The target is a GntR family transcriptional regulator from Verrucomicrobiaceae, and the binder is a 71-residue minibinder.

Target sequence: MLPFRFQILDGIPVSDQLVKAVQRAVLTGELAAGEKFPSVRVLAQELRISPTTAHKAVLELRDSGFLATRPGAGMVVVTPVGGSREQLVAQLIPACRDLLRQASLLGLTPDETLDAVRRALSEKP

Starting binder sequence: GFESFEELAEEAIEFLEGESEEAAEEARLYVEFLIEDKEEEGLSDEEMFEALREFLIDLFKENGFDEDFLD

The structures and the changes in binding described here are all computed predictions; nothing has been measured in the lab.

### Mutant 1: L29->T

L29->T replaces a leucine on the binder's helix 2 with threonine, and the modelled interaction gets stronger than in the template, the best design so far. The binder's L29 rests against the target's L59. T29 keeps that contact and adds a hydrogen bond to the target's H55, while the backbone of the neighbouring E26 also forms one to H55. Threonine probably suits this spot because it is small and partly polar, so it can serve a nonpolar and a polar neighbour at once. T29 is carried forward.

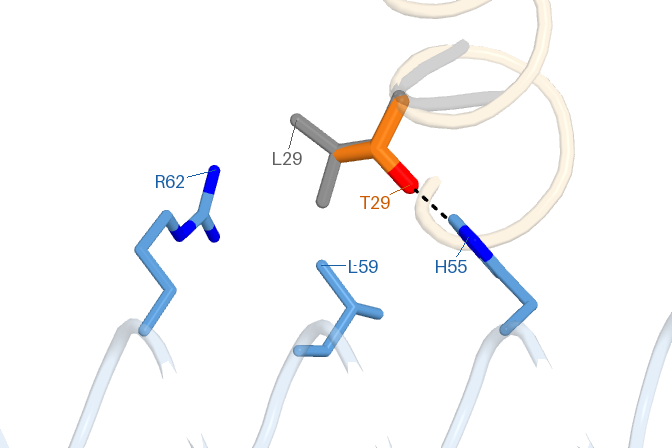
L29->T on the binder, with the target's H55, L59 and R62; the old side chain is gray, the new one orange and the target's residues blue. Dashes in these pictures mark polar contacts in a single prediction; some don't hold up in repeat predictions, and the text doesn't count them.

### Mutant 2: Y30->P

Y30->P puts a proline in the middle of helix 2, and the modelled interaction becomes far weaker. In the template, the ring of the binder's Y30 lies against V40 and H55 of the target. With P30, the model no longer settles on a binding arrangement that can be trusted, so there are no new contacts to read. The likely cause is the backbone: proline cannot make the usual helical hydrogen bond and tends to disrupt a helix, and this helix carries much of the interface. The template stays as it was.

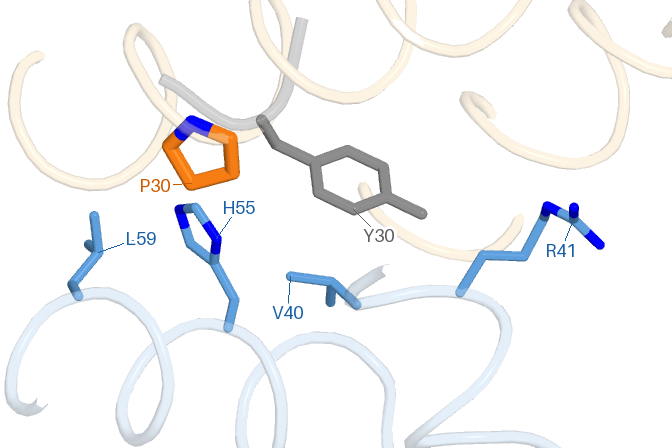
Y30->P laid onto the earlier design's pose, with the target's V40, R41, H55 and L59.

### Mutant 3: D58->A

D58->A trims an aspartate on helix 3 to alanine, and the modelled interaction gets stronger. This comes despite visible losses. D58 hydrogen-bonds to the side chains of the target's S50 and T52 and to the backbone of T52, and it also touches P51 and T52. A58 keeps only the contact with P51, and the binder's E54 lets go of P51 as well. One plausible reason is that a charged aspartate pays a price for giving up water at an interface, which a small nonpolar alanine avoids. A58 joins T29 in the template.

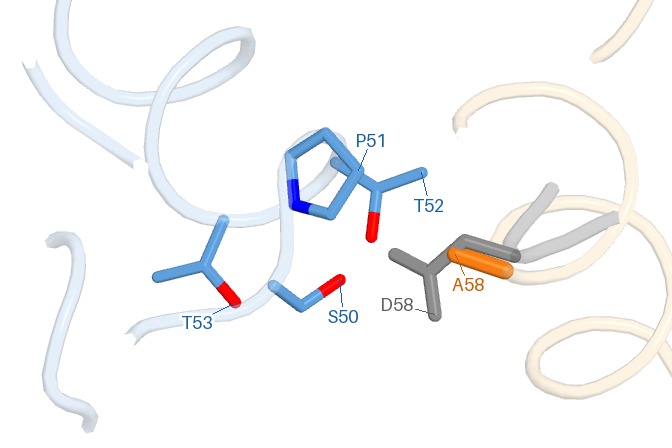
D58->A on the binder, with the target's S50, P51, T52 and T53.

### Mutant 4: F33->Y

F33->Y adds a single hydroxyl to a phenylalanine on helix 2, and the modelled interaction gets weaker. F33 sits among the target's V40, H55, V58, L59 and M75. Y33 gains a hydrogen bond to the backbone of V40 but stays in touch with only V40 and M75. Nearby, the binder's T29 exchanges its hydrogen bond to H55 for a simple contact, and E40 now also touches G74. The added polar group seems a poor match for such largely nonpolar surroundings, and its new hydrogen bond does not make up for the contacts lost. The template keeps F33.

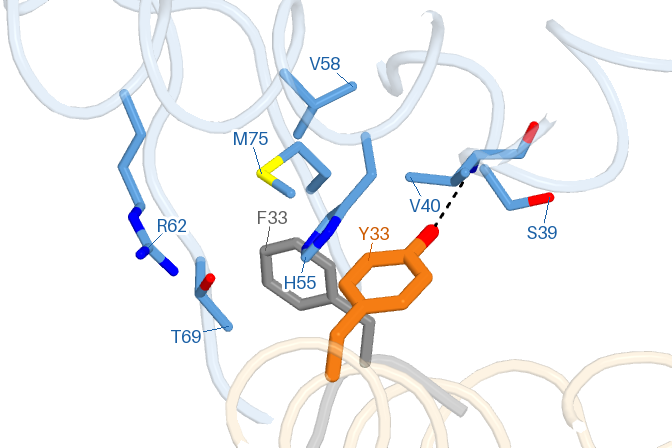
F33->Y on the binder, with the target's S39, V40, H55, V58, R62, T69 and M75.

### Mutant 5: F33->L/L43->K

F33->L/L43->K changes the same phenylalanine together with a leucine in the loop after helix 2, and the modelled interaction becomes far weaker. F33 has the broad set of target contacts just described, whereas L43 only grazes the target's R41. No dependable binding arrangement emerges for the mutant. Leucine is nonpolar but smaller than phenylalanine and has no ring, and K43 brings a positive charge towards the positive R41. Either edit could plausibly do harm, and the pair cannot show which one matters more. Both are dropped.

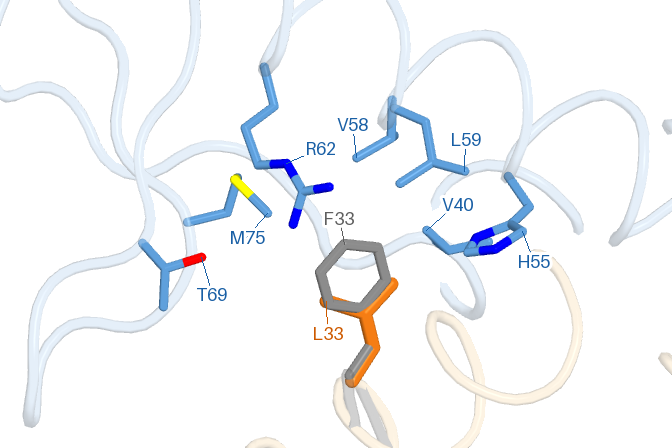
F33->L laid onto the earlier design's pose, with the target's V40, H55, V58, L59, R62, T69 and M75.

### Mutant 6: E26->F/D37->N/E62->R

E26->F/D37->N/E62->R makes two edits on helix 2 and one on helix 3, and the modelled interaction becomes far weaker. In the template, the backbone of E26 hydrogen-bonds to the target's H55, D37 makes only slight contact with S39, and E62 forms a salt bridge with K56. The model gives no reliable placement for the mutant. The reversal of charge at position 62 is one likely contributor, since R62 would face the positive K56, but the three edits are not separated. The template is unchanged.

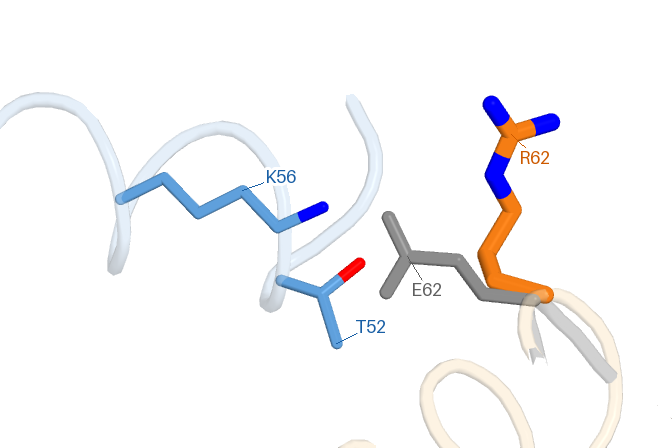
E62->R laid onto the earlier design's pose, with the target's T52 and K56.

### Mutant 7: L43->W

L43->W places a large aromatic side chain in the loop after helix 2, and the modelled interaction becomes far weaker. W43 actually touches the target's R41 more firmly than L43 does, and the binder's E40 gains a contact with K36. The cost appears next door, where the binder's E41 loses both its salt bridge with the target's R41 and its hydrogen bond to S39. The bulky tryptophan may be taking E41's place beside R41. L43 is retained.

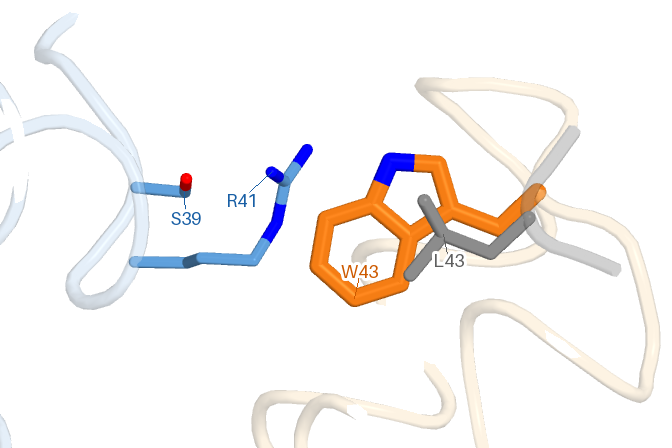
L43->W on the binder, with the target's S39 and R41.

### Mutant 8: E40->L

E40->L exchanges a charged side chain near the end of helix 2 for a nonpolar one, and the modelled interaction is essentially unchanged. The binder's E40 pairs with the positive K36 of the target and rests on A73. L40 gives up the salt bridge, stays against A73 and reaches G72 too. The lost charge pairing is perhaps balanced by the better match between leucine and these small, uncharged neighbours. The edit is not carried forward.

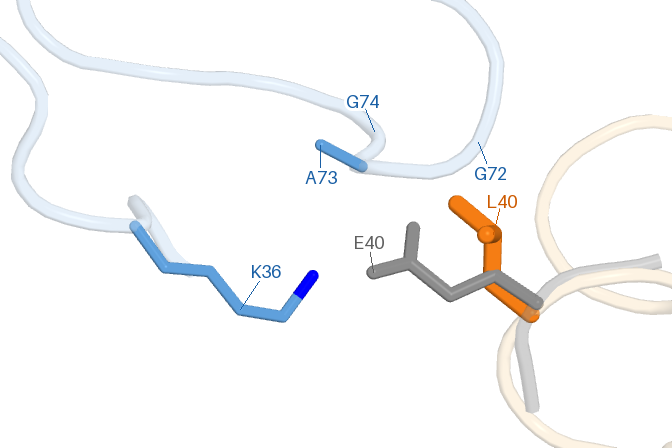
E40->L on the binder, with the target's K36, G72, A73 and G74.

### Mutant 9: E26->Y/Y30->F

E26->Y/Y30->F adds one ring to helix 2 and removes a hydroxyl from another, and the modelled interaction gets weaker. The edited positions do not show why. Y26 keeps the backbone hydrogen bond to the target's H55 and newly touches H55 and L59; F30 still lies against V40 and H55, and its backbone gains a hydrogen bond to H55. The visible loss is on helix 3, where the binder's E62 no longer forms its salt bridge with K56. That may contribute, but the two edits cannot be told apart, and the template stands.

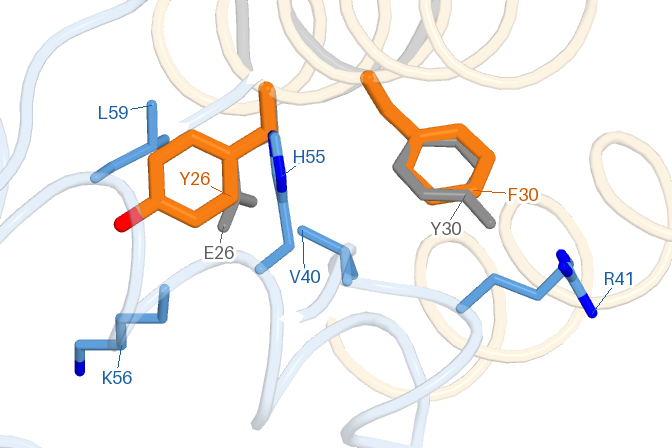
E26->Y/Y30->F on the binder, with the target's V40, R41, H55, K56 and L59.

### Mutant 10: F33->N/E40->H/A58->G

F33->N/E40->H/A58->G alters two positions on helix 2 and one on helix 3, and the modelled interaction becomes far weaker. The template has F33 among V40, H55, V58, L59 and M75 of the target, E40 paired with K36 and touching A73, and A58 against P51. The mutant yields no trustworthy arrangement in which to look for replacements. Polar asparagine is an unlikely substitute for phenylalanine in nonpolar surroundings, though the other two edits may share the blame. None is kept.

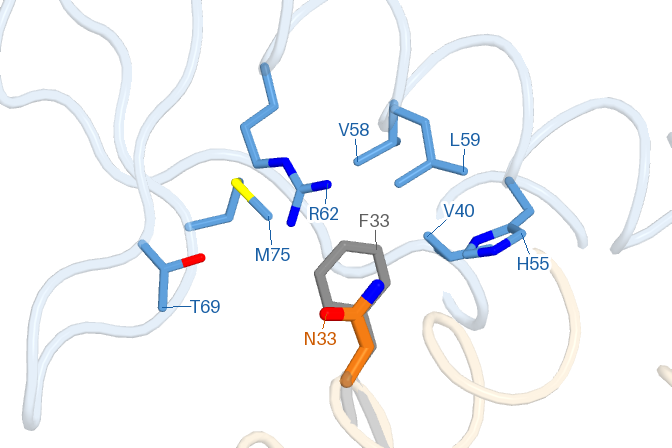
F33->N laid onto the earlier design's pose, with the target's V40, H55, V58, L59, R62, T69 and M75.

### Mutant 11: E26->F/A27->F

E26->F/A27->F introduces two neighbouring phenylalanines on helix 2, and the modelled interaction gets stronger. F26 keeps the backbone hydrogen bond to the target's H55 and now lies against T52, H55, K56 and L59. F27, like A27 before it, has no lasting contact with the target. The backbone of the binder's Y30 also gains a hydrogen bond to H55, while F33 loses touch with V40 and the binder's L59 with T52. The large nonpolar surface of F26 probably helps, although F27 was never tested separately. F26 also appeared in mutant 6, so that failure need not be blamed on it. Both edits enter the template.

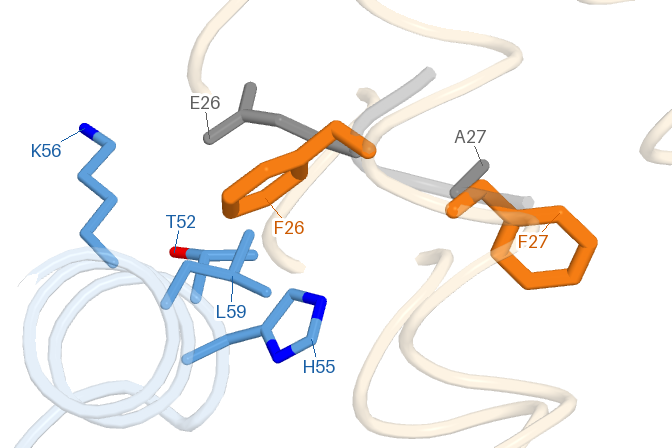
E26->F/A27->F on the binder, with the target's T52, H55, K56 and L59.

### Mutant 12: A23->F

A23->F enlarges a side chain near the start of helix 2, and the modelled interaction stays about the same. Neither A23 nor F23 holds a steady contact with the target. On helix 3, the binder's L59 regains its contact with T52, and E62 gains a hydrogen bond to S50 but no longer rests on T52. These small exchanges fit a neutral result, and extra bulk away from the target would be expected to add little. A23 remains.

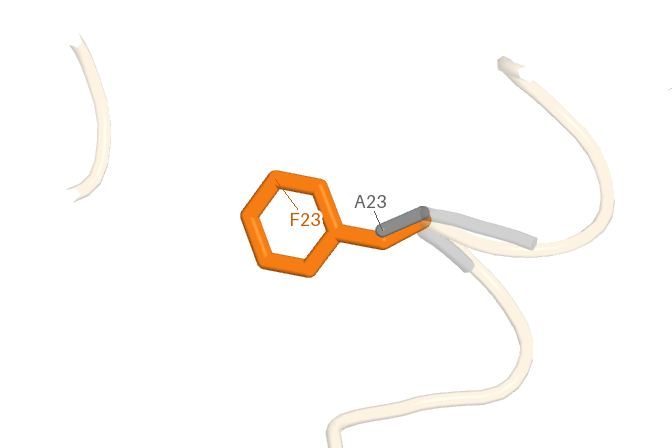
A23->F on the binder, with no target residue close enough to be drawn.

### Mutant 13: E36->M/K38->A/E40->V

E36->M/K38->A/E40->V removes three charges from the second half of helix 2, and the modelled interaction gets stronger. E36 hydrogen-bonds to the backbone of the target's G72; M36 instead lies against T69 and G74. Position 38 has no steady target contact before or after. V40 loses the salt bridge with K36 but stays on A73. Nonpolar side chains may simply suit this stretch of small, uncharged target residues better, and E40->L had already shown that the salt bridge can go at no clear cost. How much each edit contributes is unknown. All three are carried forward.

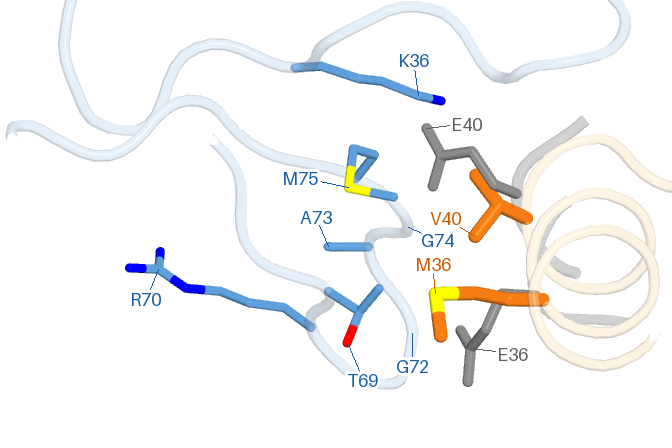
E36->M/E40->V on the binder, with the target's K36, T69, R70, G72, A73, G74 and M75.

### Mutant 14: E14->A/D71->Q

E14->A/D71->Q removes a negative charge from helix 1 and another from the binder's final residue, and the modelled interaction holds level. Neither position has a steady contact with the target, with the old side chains or the new. The neutral result is therefore unsurprising: without a partner nearby, a change of charge has little to act on. The template is left alone.

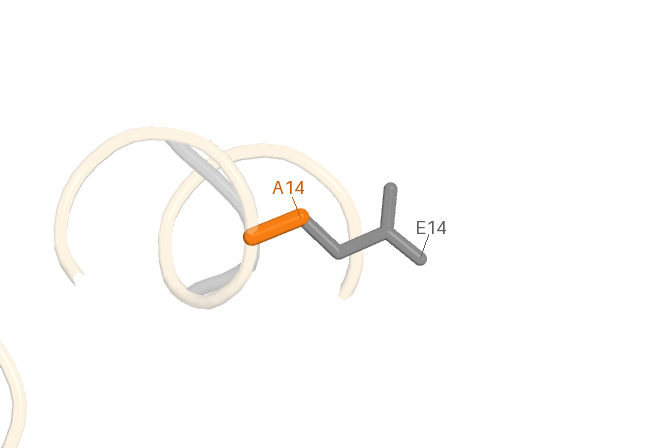
E14->A on the binder, with no target residue close enough to be drawn.

### Mutant 15: F55->L

F55->L swaps an aromatic side chain on helix 3 for a smaller nonpolar one, and the modelled interaction shows no real change. F55 touches P51, T52 and H55 of the target; L55 keeps P51 and T52 but gives up H55. The binder's L43 also loses its contact with R41. Keeping a nonpolar side chain against P51 may be what matters most here, with the ring itself less important. F55 stays in the template.

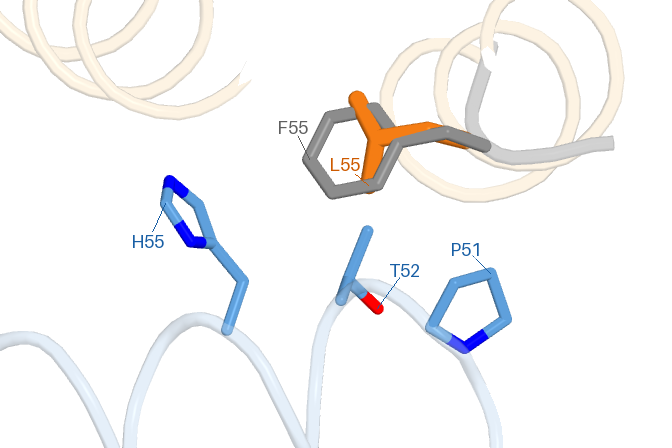
F55->L on the binder, with the target's P51, T52 and H55.

### Mutant 16: F33->P

F33->P puts proline at the central phenylalanine of helix 2, and the modelled interaction becomes far weaker. F33 now sits among the target's H55, V58, L59, T69 and M75. P33 leaves the model without a credible binding arrangement. Proline removes the aromatic ring and is also likely to disturb the helix, as at position 30. The template keeps F33.

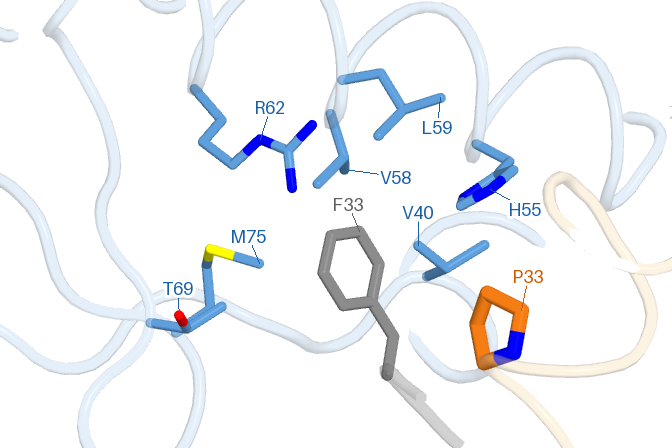
F33->P laid onto the earlier design's pose, with the target's V40, H55, V58, L59, R62, T69 and M75.

### The final design and what the target wants

The best design overall is the mutant carrying E36->M/K38->A/E40->V on top of L29->T, D58->A and E26->F/A27->F. Its modelled interaction is far stronger than that of the starting design.

Final binder sequence: GFESFEELAEEAIEFLEGESEEAAEFFRTYVEFLIMDAEVEGLSDEEMFEALREFLIALFKENGFDEDFLD

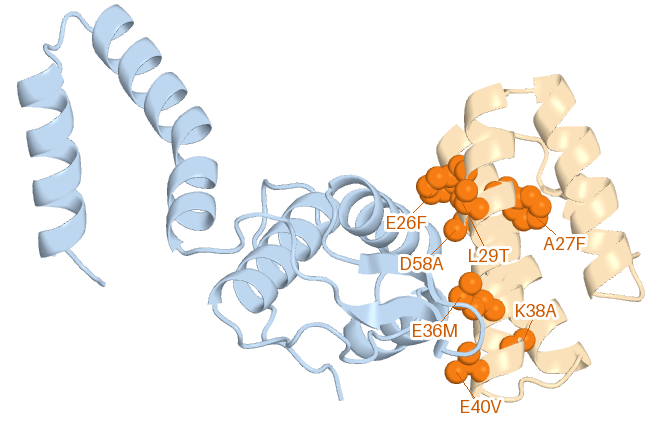
The whole final complex, with the target in pale blue, the binder in pale orange and the side chains that differ from the start as orange spheres.

The predictions favor a binder whose helix 2 presents nonpolar and aromatic side chains to the target, supported by helix 3. Position 33 calls for phenylalanine: tyrosine weakens the modelled interaction, proline ruins it, and leucine and asparagine fail in company with other edits. Position 30 suits tyrosine and does not tolerate proline; phenylalanine there was tried only alongside E26->Y, so the value of the hydroxyl remains open. Position 26 appears to welcome phenylalanine over the target's H55 and L59, though its gain came together with A27->F.

Position 29 favors small, partly polar threonine beside H55. Positions 36 and 40 seem to prefer nonpolar side chains near T69, A73 and G74, with the credit shared among three edits. In the loop, leucine at 43 is better than bulky tryptophan near R41.

On helix 3, position 58 favors alanine over aspartate, and position 55 accepts either phenylalanine or leucine against P51. Glutamate at 62 is the safer choice near K56, since arginine was tried only in a failed combination. The main things to avoid are proline within helix 2, polar groups at position 33, and the assumption that every added contact or hydrogen bond strengthens binding.